# Mutating an antibody Fv against a mannose-specific IIAB protein

The residue to get to know first is a leucine at the end of a target helix, which the starting antibody contacts through both VH and VL. The target is the mannose-specific IIAB component of the PTS system from Ligilactobacillus salivarius, possibly just one domain of it.

Target sequence: MFGILVATHGNFAEGIKDSVDMILGEQSQFETMGLKRGQLAEDFGNVIHEKAEELLDKSENKELFILTDLFSATPYNQSVLVAHKLLENKEAKSIKIVTGVNLPLLIEVINGRMLGKDFEDIKNDTISAGENGIIEFFDMLKSKGINR

Starting Fv: VH: DVQLQESGPSLVKPSQTLSLTCSVTGDSVNNGMSSWIRKFPGNRLEYMGYVTVLGKTSYNPSLKSRISITRDTSKNQYYLDLNSVTTEDTATYYCANRGFKYWGQGTLVTVSA VL: DIVLTQSPATLSVTPGNSVSLSCRASQSVEVFLHWYQQKSHESPRLLIKYASELESGIPSRFRGRGRGTRFRLSINSVETEDFGMYFCQQVYKGRITFGGGTKLEIK

Here is the predicted structure of the unmutated complex.
């Protein structure tokens, strides 16, 4: 079973985990971390590395799914650096890194894991779920042929 | 306190469509994966299909041409349609939510001429 | 499809004794194997998820173990409320199947 790591600015990762617990119940092999105000990027990267190793130790296939908030920001950049190290050292066989985490995206990752879906196939389904889970109400009405 | 309740006909004639409703209380149908399972005489369980929180469906390949699972989040319900039934579709039908965590009590459907 | 074979089909036990139920998969399902209890005239109840994780609210006398193709559900000191049917379920790679069940009955 692959591990799930959510790395974001501030308390966002903890908050989205709280929402997951409410909707799907408590999840094993699921870790969160938030970049604190004033924390050095490298120190945050060391925490990512530590939690990633803990998750990989529990993952028989050495698979890790990392979700971050802003593309090209510290949580993403440090996750990429950690992933490169873990793959090069062969501590991980496969790592996915997806940015812009939202609740529909994260739910699809967890559901895919629960259903034992192939780890390599999950990425596209989760990105699609995250995008399709964002709806503007009146655009939705137009797409259903409802003129309001 | 999550509760699921199956409802629909207890008797269906061969070649007709079996239509069942799952009503959910104490939770939302979009708070988890919503599925249908049936138990044949002799206690064999068969997964039928599911609809995800995001509306994506997946069906057991053995039923794929005959099955449809839909939901109505405003009514907090989801539905099973099974087309072209035969006597071999006689079973107790269960709905389940949150990835098979919560199950309804089941409803017996008999397919008979 | 992945076939799950449960054994024995029926297990008679005196309350207070311990039992172990077997589920064998026709191919590896890793840890994607879950256990359910169904008492007469009741809905199925999830006991164990991912082979060994006890579901919230389930008594600690229930324990799951195994991975790959061989799984066991143990009940330490069986209580009268434990009698009924037990099913294993696999969800590996999006294919969902159930075992044939084990009936736990009073000796």
């Amino acid at each position: 079973m692959f591990g799930i790591l959510v790395a974001t600015h501030g308390n966002f990762a903890e908050g989205i985990k709280d929402s997951v617990d409410m909707i799907l119940g408590e999840q094993s092999q699921f870790e969160t971390m938030g970049l604190k105000r004033g924390q050095l990027a490298e120190d945050f990267g060391n925490v990512i590395h530590e939690k990633a190793e803990e998750l990989l130790d529990k993952s028989e296939n050495k698979e890790l799914f990392i979700l971050t908030d802003l593309f090209s920001a510290t949580p993403y950049n440090q996750s990429v650096l950690v992933a490169h190290k873990l793959l090069e050292n062969k501590e991980a066989k496969s790592i996915k890194i997806v940015t812009g985490v939202n609740l529909p995206l994260l739910i699809e990752v967890i559901n895919g894991r629960m259903l034992g879906k192939d780890f390599e196939d999950i990425k596209n389904d989760t990105i699609s779920a995250g995008e399709n889970g964002i709806i503007e109400f009146f655009d939705m009405l137009k797409s259903k042929g409802i003129n309001r | 306190d999550v509760q699921l309740q199956e409802s629909g006909p207890s008797l269906v004639k061969p070649s007709q469509t079996l239509s069942l409703t799952c009503s959910v209380t104490g939770d939302s149908v979009n708070n988890g994966m919503s599925s249908w399972i049936r138990k044949f005489p002799g206690n064999r369980l068969e997964y039928m299909g599911y609809v995800t929180v995001l509306g994506k469906t997946s069906y057991n390949p053995s039923l794929k041409s005959r099955i449809s699972i839909t939901r109505d989040t405003s009514k907090n319900q989801y539905y099973l349609d099974l087309n072209s039934v035969t006597t071999e579709d006689t079973a107790t039908y269960y709905c389940a939510n949150r990835g098979f965590k919560y199950w309804g009590q089941g409803t017996l459907v008999t397919v008979s001429a | 499809d992945i076939v799950l074979t449960q054994s024995p089909a029926t297990l008679s036990v005196t309350p207070g004794n311990s039992v172990s139920l077997s589920c064998r998969a026709s191919q590896s399902v890793e840890v994607f194997l879950h256990w359910y209890q169904q008492k007469s005239h009741e809905s199925p109840r999830l006991l164990i998820k991912y082979a060994s994780e006890l579901e919230s609210g389930i008594p600690s006398r229930f324990r799951g173990r195994g991975r790959g193709t061989r799984f066991r559900l143990s009940i330490n000191s069986v209580e009268t409320e434990d009698f009924g049917m037990y099913f294993c379920q696999q969800v590996y790679k999006g294919r969902i199947t159930f075992g044939g069940g084990t009936k736990l009955e009073i000796k």

Every structure and change in binding here is computed, and none has been checked by measurement. Numbering runs sequentially along each chain rather than by an antibody scheme. Antibody residues are marked VH or VL.

That leucine, target Leu115, lies against VH Met33, VH Tyr50 and VL Val91, and its backbone hydrogen-bonds to that of VL Gly94. VH also covers hydrophobic surface at target Ile23, Pro104 and Ile107, while VL reaches target Met1, Ser28, Glu60 and Asn61. Each candidate is built on and compared with the current lead, initially the starting Fv.

## VH Met33→Ile

Set against the current lead, VH Met33→Ile is predicted to bind about equally well. The methionine in CDR-H1 rests on target Met114 and Leu115, whereas isoleucine keeps Leu115 and trades Met114 for Asn111. This looks like an even exchange of packing, and the mutation is not kept.

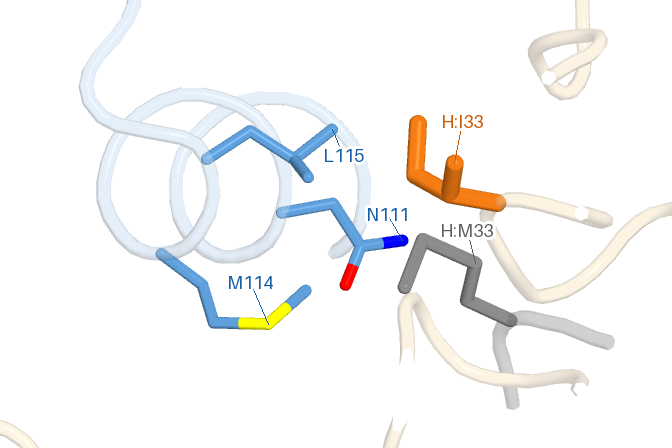
VH Met33→Ile, with the old side chain gray, the new one orange, and target Asn111, Met114 and Leu115 blue. The close-ups each come from a single predicted structure, whose polar contacts are dashed; a bond that most other predictions lack is treated as absent in the text.

## VL Tyr92→Asp

The predicted effect of VL Tyr92→Asp on binding is detrimental. The CDR-L3 tyrosine only grazes target Leu115 and Gly116, yet with aspartate the complex cannot be placed reliably. Such light contact hardly explains the loss, though the ring may help shape the loop. Tyrosine stays.

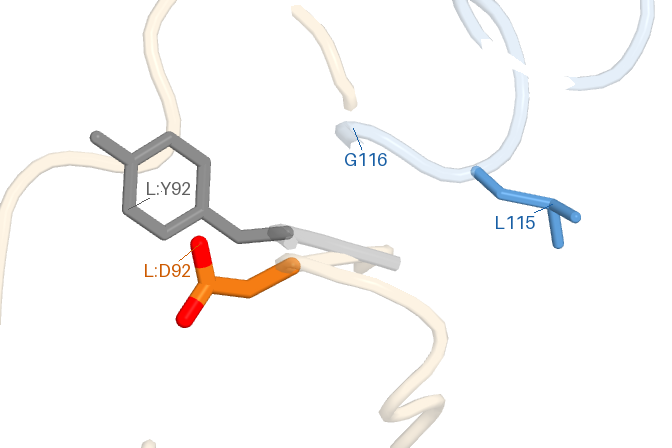
VL Tyr92→Asp beside target Leu115 and Gly116.

## VH Met33→Ile and VL Phe32→Tyr

When VH Met33→Ile and VL Phe32→Tyr are made together, predicted affinity slips. In the lead, the methionine touches target Met114 and Leu115, and the CDR-L1 phenylalanine lies against target Met1 and Gly116. The candidate has no dependable bound structure and is dropped. Since the isoleucine was neutral alone, suspicion falls on the added hydroxyl, which may lack room or a partner, though the mutations could also interact.

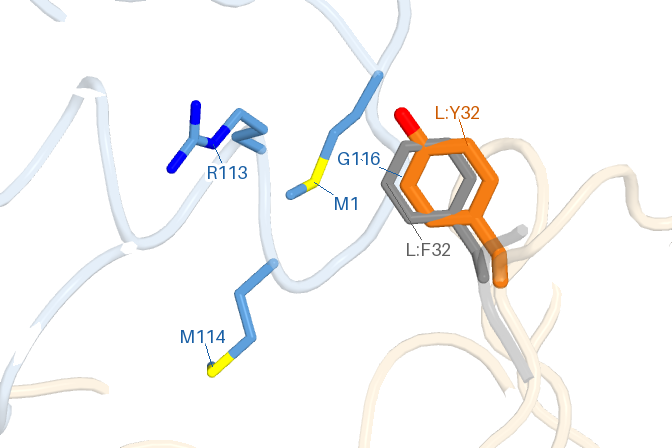
VL Phe32→Tyr among target Met1, Arg113, Met114 and Gly116.

## VL Phe32→Val and VL Glu53→Ser

With VL Phe32→Val and VL Glu53→Ser installed, the Fv is expected to be a far inferior binder. The pair removes the ring covering target Met1 and Gly116, along with the CDR-L2 carboxylate that hydrogen-bonds to target Ser28. Both replacements may be too short to reach, but no trustworthy pose emerges and the blame cannot be divided. Neither is kept.

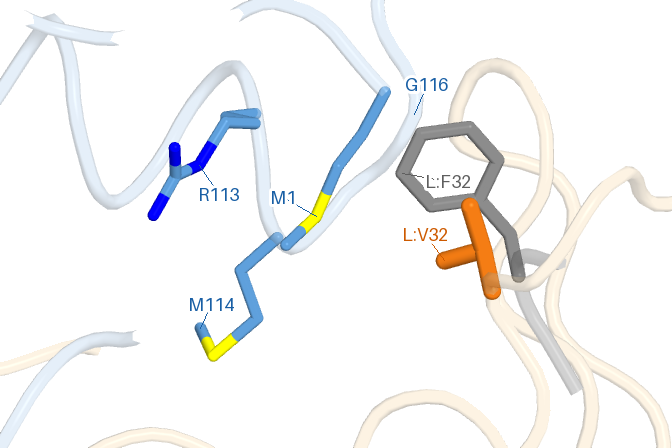
VL Phe32→Val with target Met1, Arg113, Met114 and Gly116.

## VH Gly32→Phe and VL Val91→Tyr

As for VH Gly32→Phe with VL Val91→Tyr, modelled binding suffers badly. The glycine just brushes target Ile23 and Leu24, and the valine sits against target Leu115. Large rings at these close approaches could hold the proteins apart, although the candidate's geometry is too uncertain to show a clash at either. The lead is unchanged.

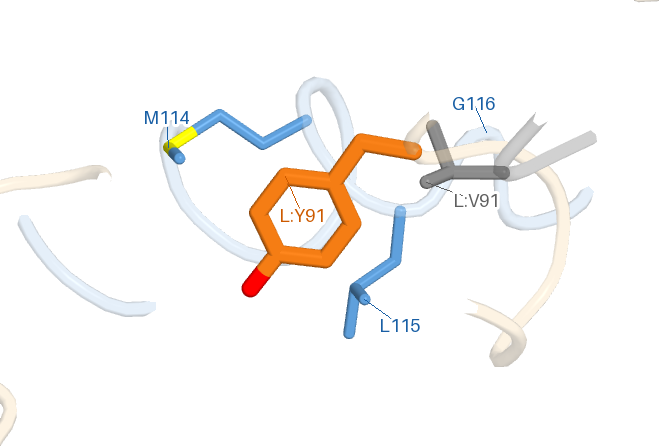
VL Val91→Tyr near target Met114, Leu115 and Gly116.

## VL Gly94→Tyr

Taken alone, VL Gly94→Tyr is predicted to bind much less tightly than the current lead. This CDR-L3 glycine makes the main-chain hydrogen bond to target Leu115, and the tyrosine variant finds no convincing position on the target. Glycine permits tight turns and close backbone approaches, so a bulky side chain plausibly disrupts the pairing. Glycine stays.

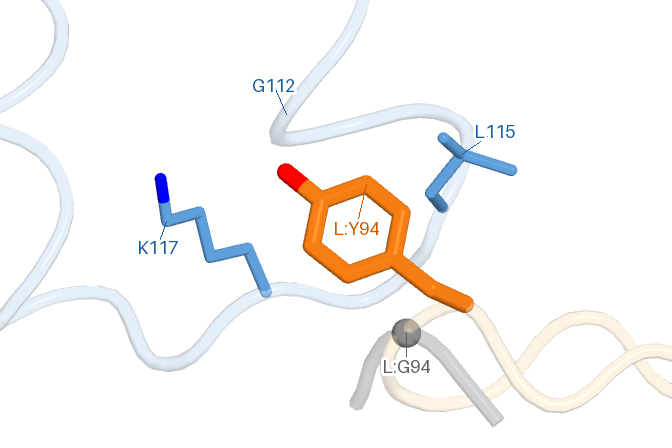
VL Gly94→Tyr with target Gly112, Leu115 and Lys117.

## VH Tyr50→Arg

Compared with the current lead, VH Tyr50→Arg comes out far worse in predicted binding. The CDR-H2 tyrosine offers target Leu115 a broad aromatic surface, while the arginine complex cannot be modelled with confidence. A flexible, charged side chain is probably a poor cover for a leucine, and the mutation is discarded.

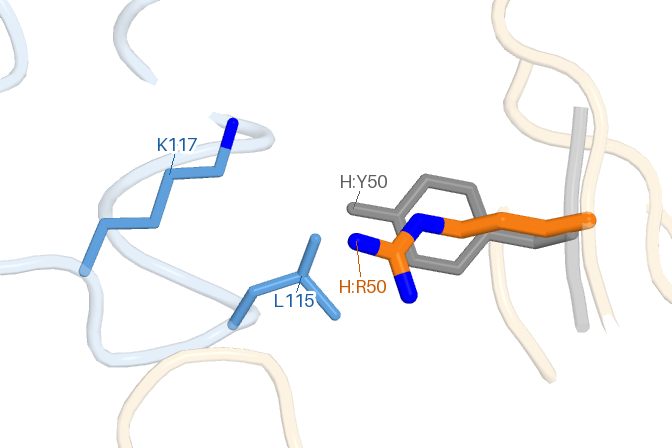
VH Tyr50→Arg beside target Leu115 and Lys117.

## VL Val31→Thr and VL Tyr92→Glu

The computed effect of VL Val31→Thr plus VL Tyr92→Glu is strongly detrimental. Both original contacts are faint, the valine's with target Met1 and the tyrosine's with target Leu115 and Gly116, and the new ones cannot be assigned. The result echoes the earlier acidic substitution at VL position 92, but the threonine may contribute too. The lead stands.

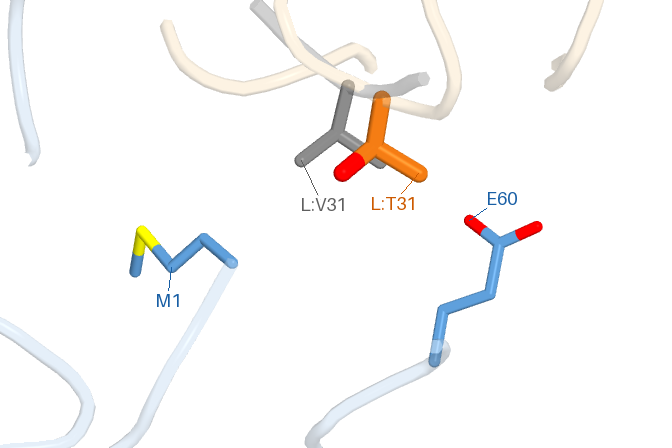
VL Val31→Thr near target Met1 and Glu60.

## VH Lys56→Ser

When VH Lys56→Ser is made, predicted affinity falls. The CDR-H2 lysine is only just within reach of target Glu108 and Asp125, and the serine variant lacks a reliable pose. Opposite charges attract without tight packing, so the lysine may be worth more than its marginal contacts suggest. It is retained.

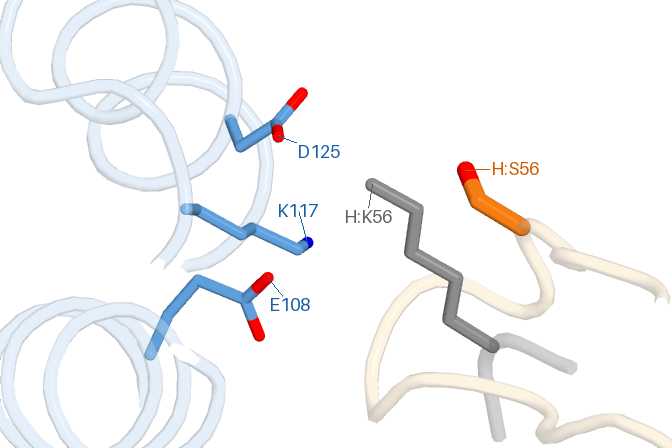
VH Lys56→Ser with target Glu108, Lys117 and Asp125.

## VH Met33→Val and VL Val91→Gln

With VH Met33→Val and VL Val91→Gln in place, the Fv is modelled as a much poorer binder. Both original residues touch target Leu115, and the methionine also reaches target Met114. No clear binding mode survives. Shortening one side chain and making the other polar may spoil the leucine's nonpolar surroundings, though neither change is tested alone. Both are dropped.

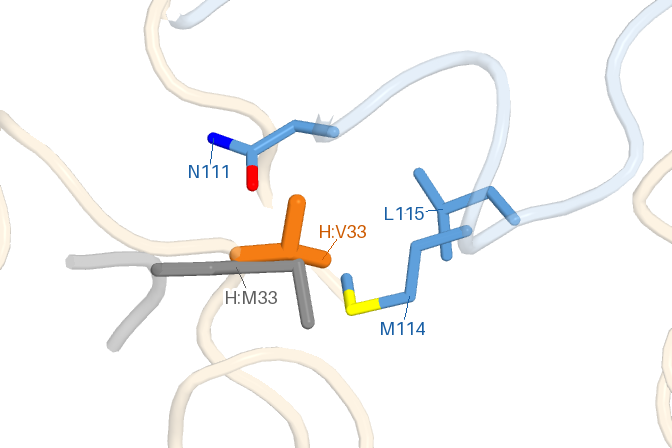
VH Met33→Val alongside target Asn111, Met114 and Leu115.

## VL Glu30→Arg

In the case of VL Glu30→Arg, predicted binding improves greatly. The CDR-L1 glutamate hydrogen-bonds to target Asn61, which puts its negative charge near target Glu60 and Glu63. Arginine forms salt bridges with both acids and still leans on Asn61, so the likely explanation is that repulsion becomes attraction.

The neighbours adjust as well: VL Val31 settles against target Glu60, and framework VL Arg67 gives up its salt bridge to that residue. This candidate becomes the current lead.

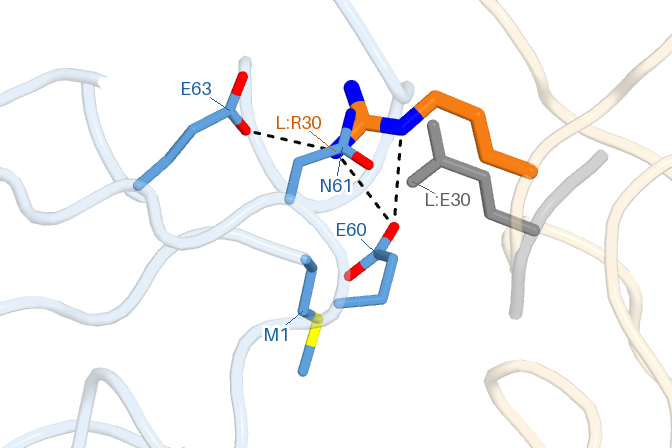
VL Glu30→Arg with target Met1, Glu60, Asn61 and Glu63.

## VL Arg95→Gln

Added on its own, VL Arg95→Gln is expected to give tighter binding than the current lead. Neither arginine nor glutamine holds a persistent contact with the target, so the contacts do not explain the gain. An indirect effect on the shape or charge of CDR-L3 is possible. The mutation joins VL Arg30 in the lead.

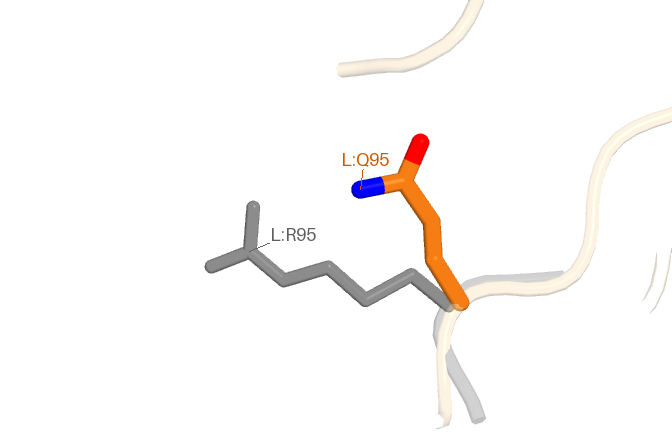
VL Arg95→Gln, with no target residue close enough to be drawn.

## VL Val91→Trp and VL Tyr92→Lys

Against the current lead, VL Val91→Trp with VL Tyr92→Lys is predicted to be far worse. In this lead the valine meets target Leu115 and the tyrosine rests on target Gly116. The double mutant cannot be positioned with any certainty and is rejected. Tryptophan may crowd the leucine, and lysine sacrifices a flat packing surface, but their separate effects are unknown.

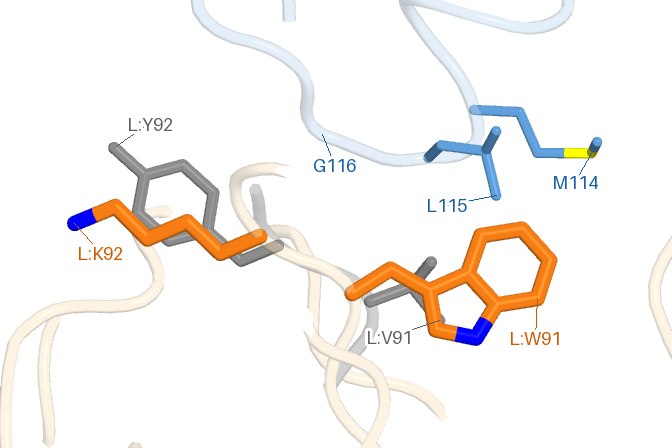
VL Val91→Trp and VL Tyr92→Lys near target Met114, Leu115 and Gly116.

## VH Asn31→Trp

The predicted effect of VH Asn31→Trp on binding is roughly neutral. The CDR-H1 asparagine hydrogen-bonds to the backbone of target Met22 and presses against target Ile23. Tryptophan loses that bond and only skims Ile23, while VH Arg98 picks up contact with target Gly25. Losses and gains may cancel, and the lead keeps its asparagine.

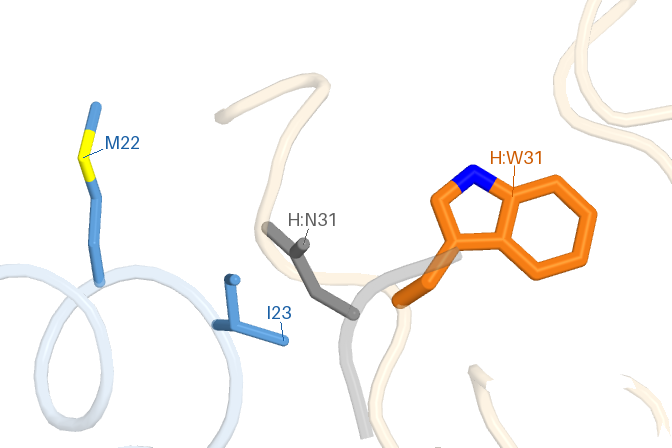
VH Asn31→Trp beside target Met22 and Ile23.

## VH Ser28→Pro and VH Asn31→Trp

When VH Ser28→Pro and VH Asn31→Trp are made together, predicted affinity climbs. The asparagine's hydrogen bond is again lost, but now the tryptophan lies against both target Met22 and Ile23, a nonpolar surface suited to an indole ring. Elsewhere, VH Met33 loses its packing with target Leu115.

Neither serine nor proline at VH position 28 contacts the target consistently, yet proline is all that separates this candidate from the previous one. It may stiffen CDR-H1 in a shape that seats the ring, although it is not tested without the tryptophan in this comparison. Both mutations enter the lead.

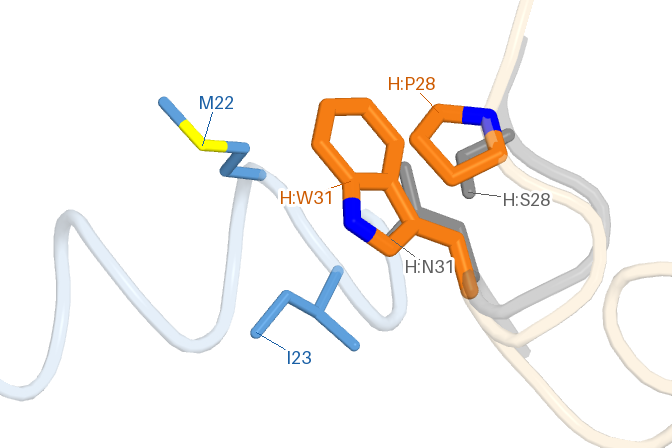
VH Ser28→Pro and VH Asn31→Trp with target Met22 and Ile23.

## VH Trp31→Ala

With VH Trp31→Ala installed, the Fv is predicted to be an inferior binder. Where the indole covers target Met22 and Ile23, alanine scarcely reaches Ile23. VH Arg98 gains a hydrogen bond to the backbone of target Leu24, apparently without making up the difference. Because VH Pro28 is still present, this suggests that the ring itself contributes in that setting. Tryptophan stays.

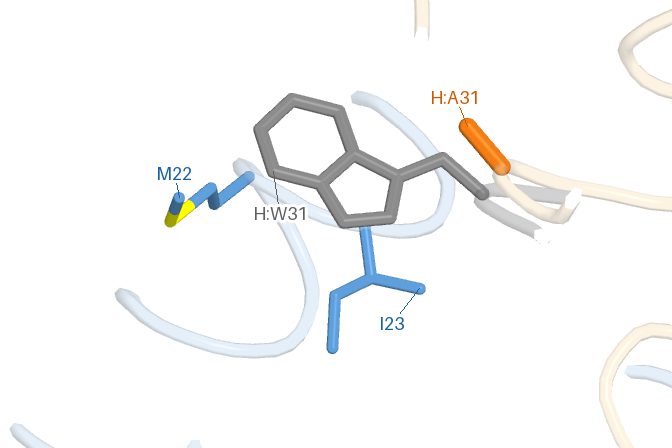
VH Trp31→Ala next to target Met22 and Ile23.

## VL Tyr50→His and VL Tyr92→Asn

As for VL Tyr50→His with VL Tyr92→Asn, computed binding suffers. Histidine preserves the CDR-L2 contact with target Met1, but asparagine only brushes target Leu115 and Gly116, where tyrosine sat against Gly116.

VL Arg30 also shifts. It hydrogen-bonds to the backbone of target Gly116 and abandons target Glu60, Asn61 and Glu63. Losing those salt bridges is a plausible cause of the decline, though it cannot be pinned on either mutation. Neither is kept.

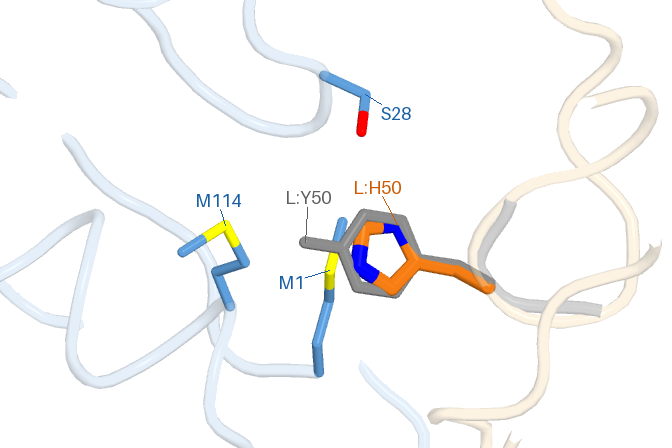
VL Tyr50→His with target Met1, Ser28 and Met114.

## The resulting design and what the target wants

The best design carries VH Ser28→Pro, VH Asn31→Trp, VL Glu30→Arg and VL Arg95→Gln. It is predicted to bind far better than the starting Fv, and its interface is modelled with confidence.

Final Fv: VH: DVQLQESGPSLVKPSQTLSLTCSVTGDPVNWGMSSWIRKFPGNRLEYMGYVTVLGKTSYNPSLKSRISITRDTSKNQYYLDLNSVTTEDTATYYCANRGFKYWGQGTLVTVSA VL: DIVLTQSPATLSVTPGNSVSLSCRASQSVRVFLHWYQQKSHESPRLLIKYASELESGIPSRFRGRGRGTRFRLSINSVETEDFGMYFCQQVYKGQITFGGGTKLEIK

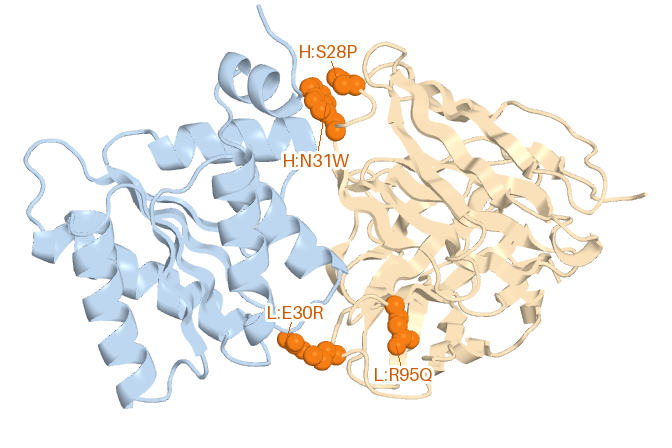
The whole final complex, with the target pale blue, the Fv pale orange and the side chains that differ from the start as orange spheres.

The predictions favor a snug, largely nonpolar setting for target Leu115, with an aromatic ring at VH position 50 and a compact valine at VL position 91. They also favor an undisturbed CDR-L3 backbone: keep VL Gly94, whose neighbour VL Lys93 makes main-chain hydrogen bonds to target Leu115 and Gly116 in the final model. VL Phe32 and VL Tyr92 supply rings over target Gly116, VL Phe32 and VL Tyr50 cover target Met1, and VH Met33 meets target Met114, with isoleucine tolerated at that position.

The target's acidic patches favor positive partners. VL Arg30 pairs with target Glu60 and Glu63, and VH Lys56 ends up in a salt bridge with target Glu108. Over target Met22 and Ile23, the preference is for tryptophan at VH position 31, accompanied by VH Pro28.

On these predictions, avoid an acid at VL position 30 or 92, arginine in place of VH Tyr50, and bulk at VL Gly94. Be wary of larger or polar residues at VL position 91 and of replacing VL Phe32, bearing in mind that the evidence there comes only from paired mutations.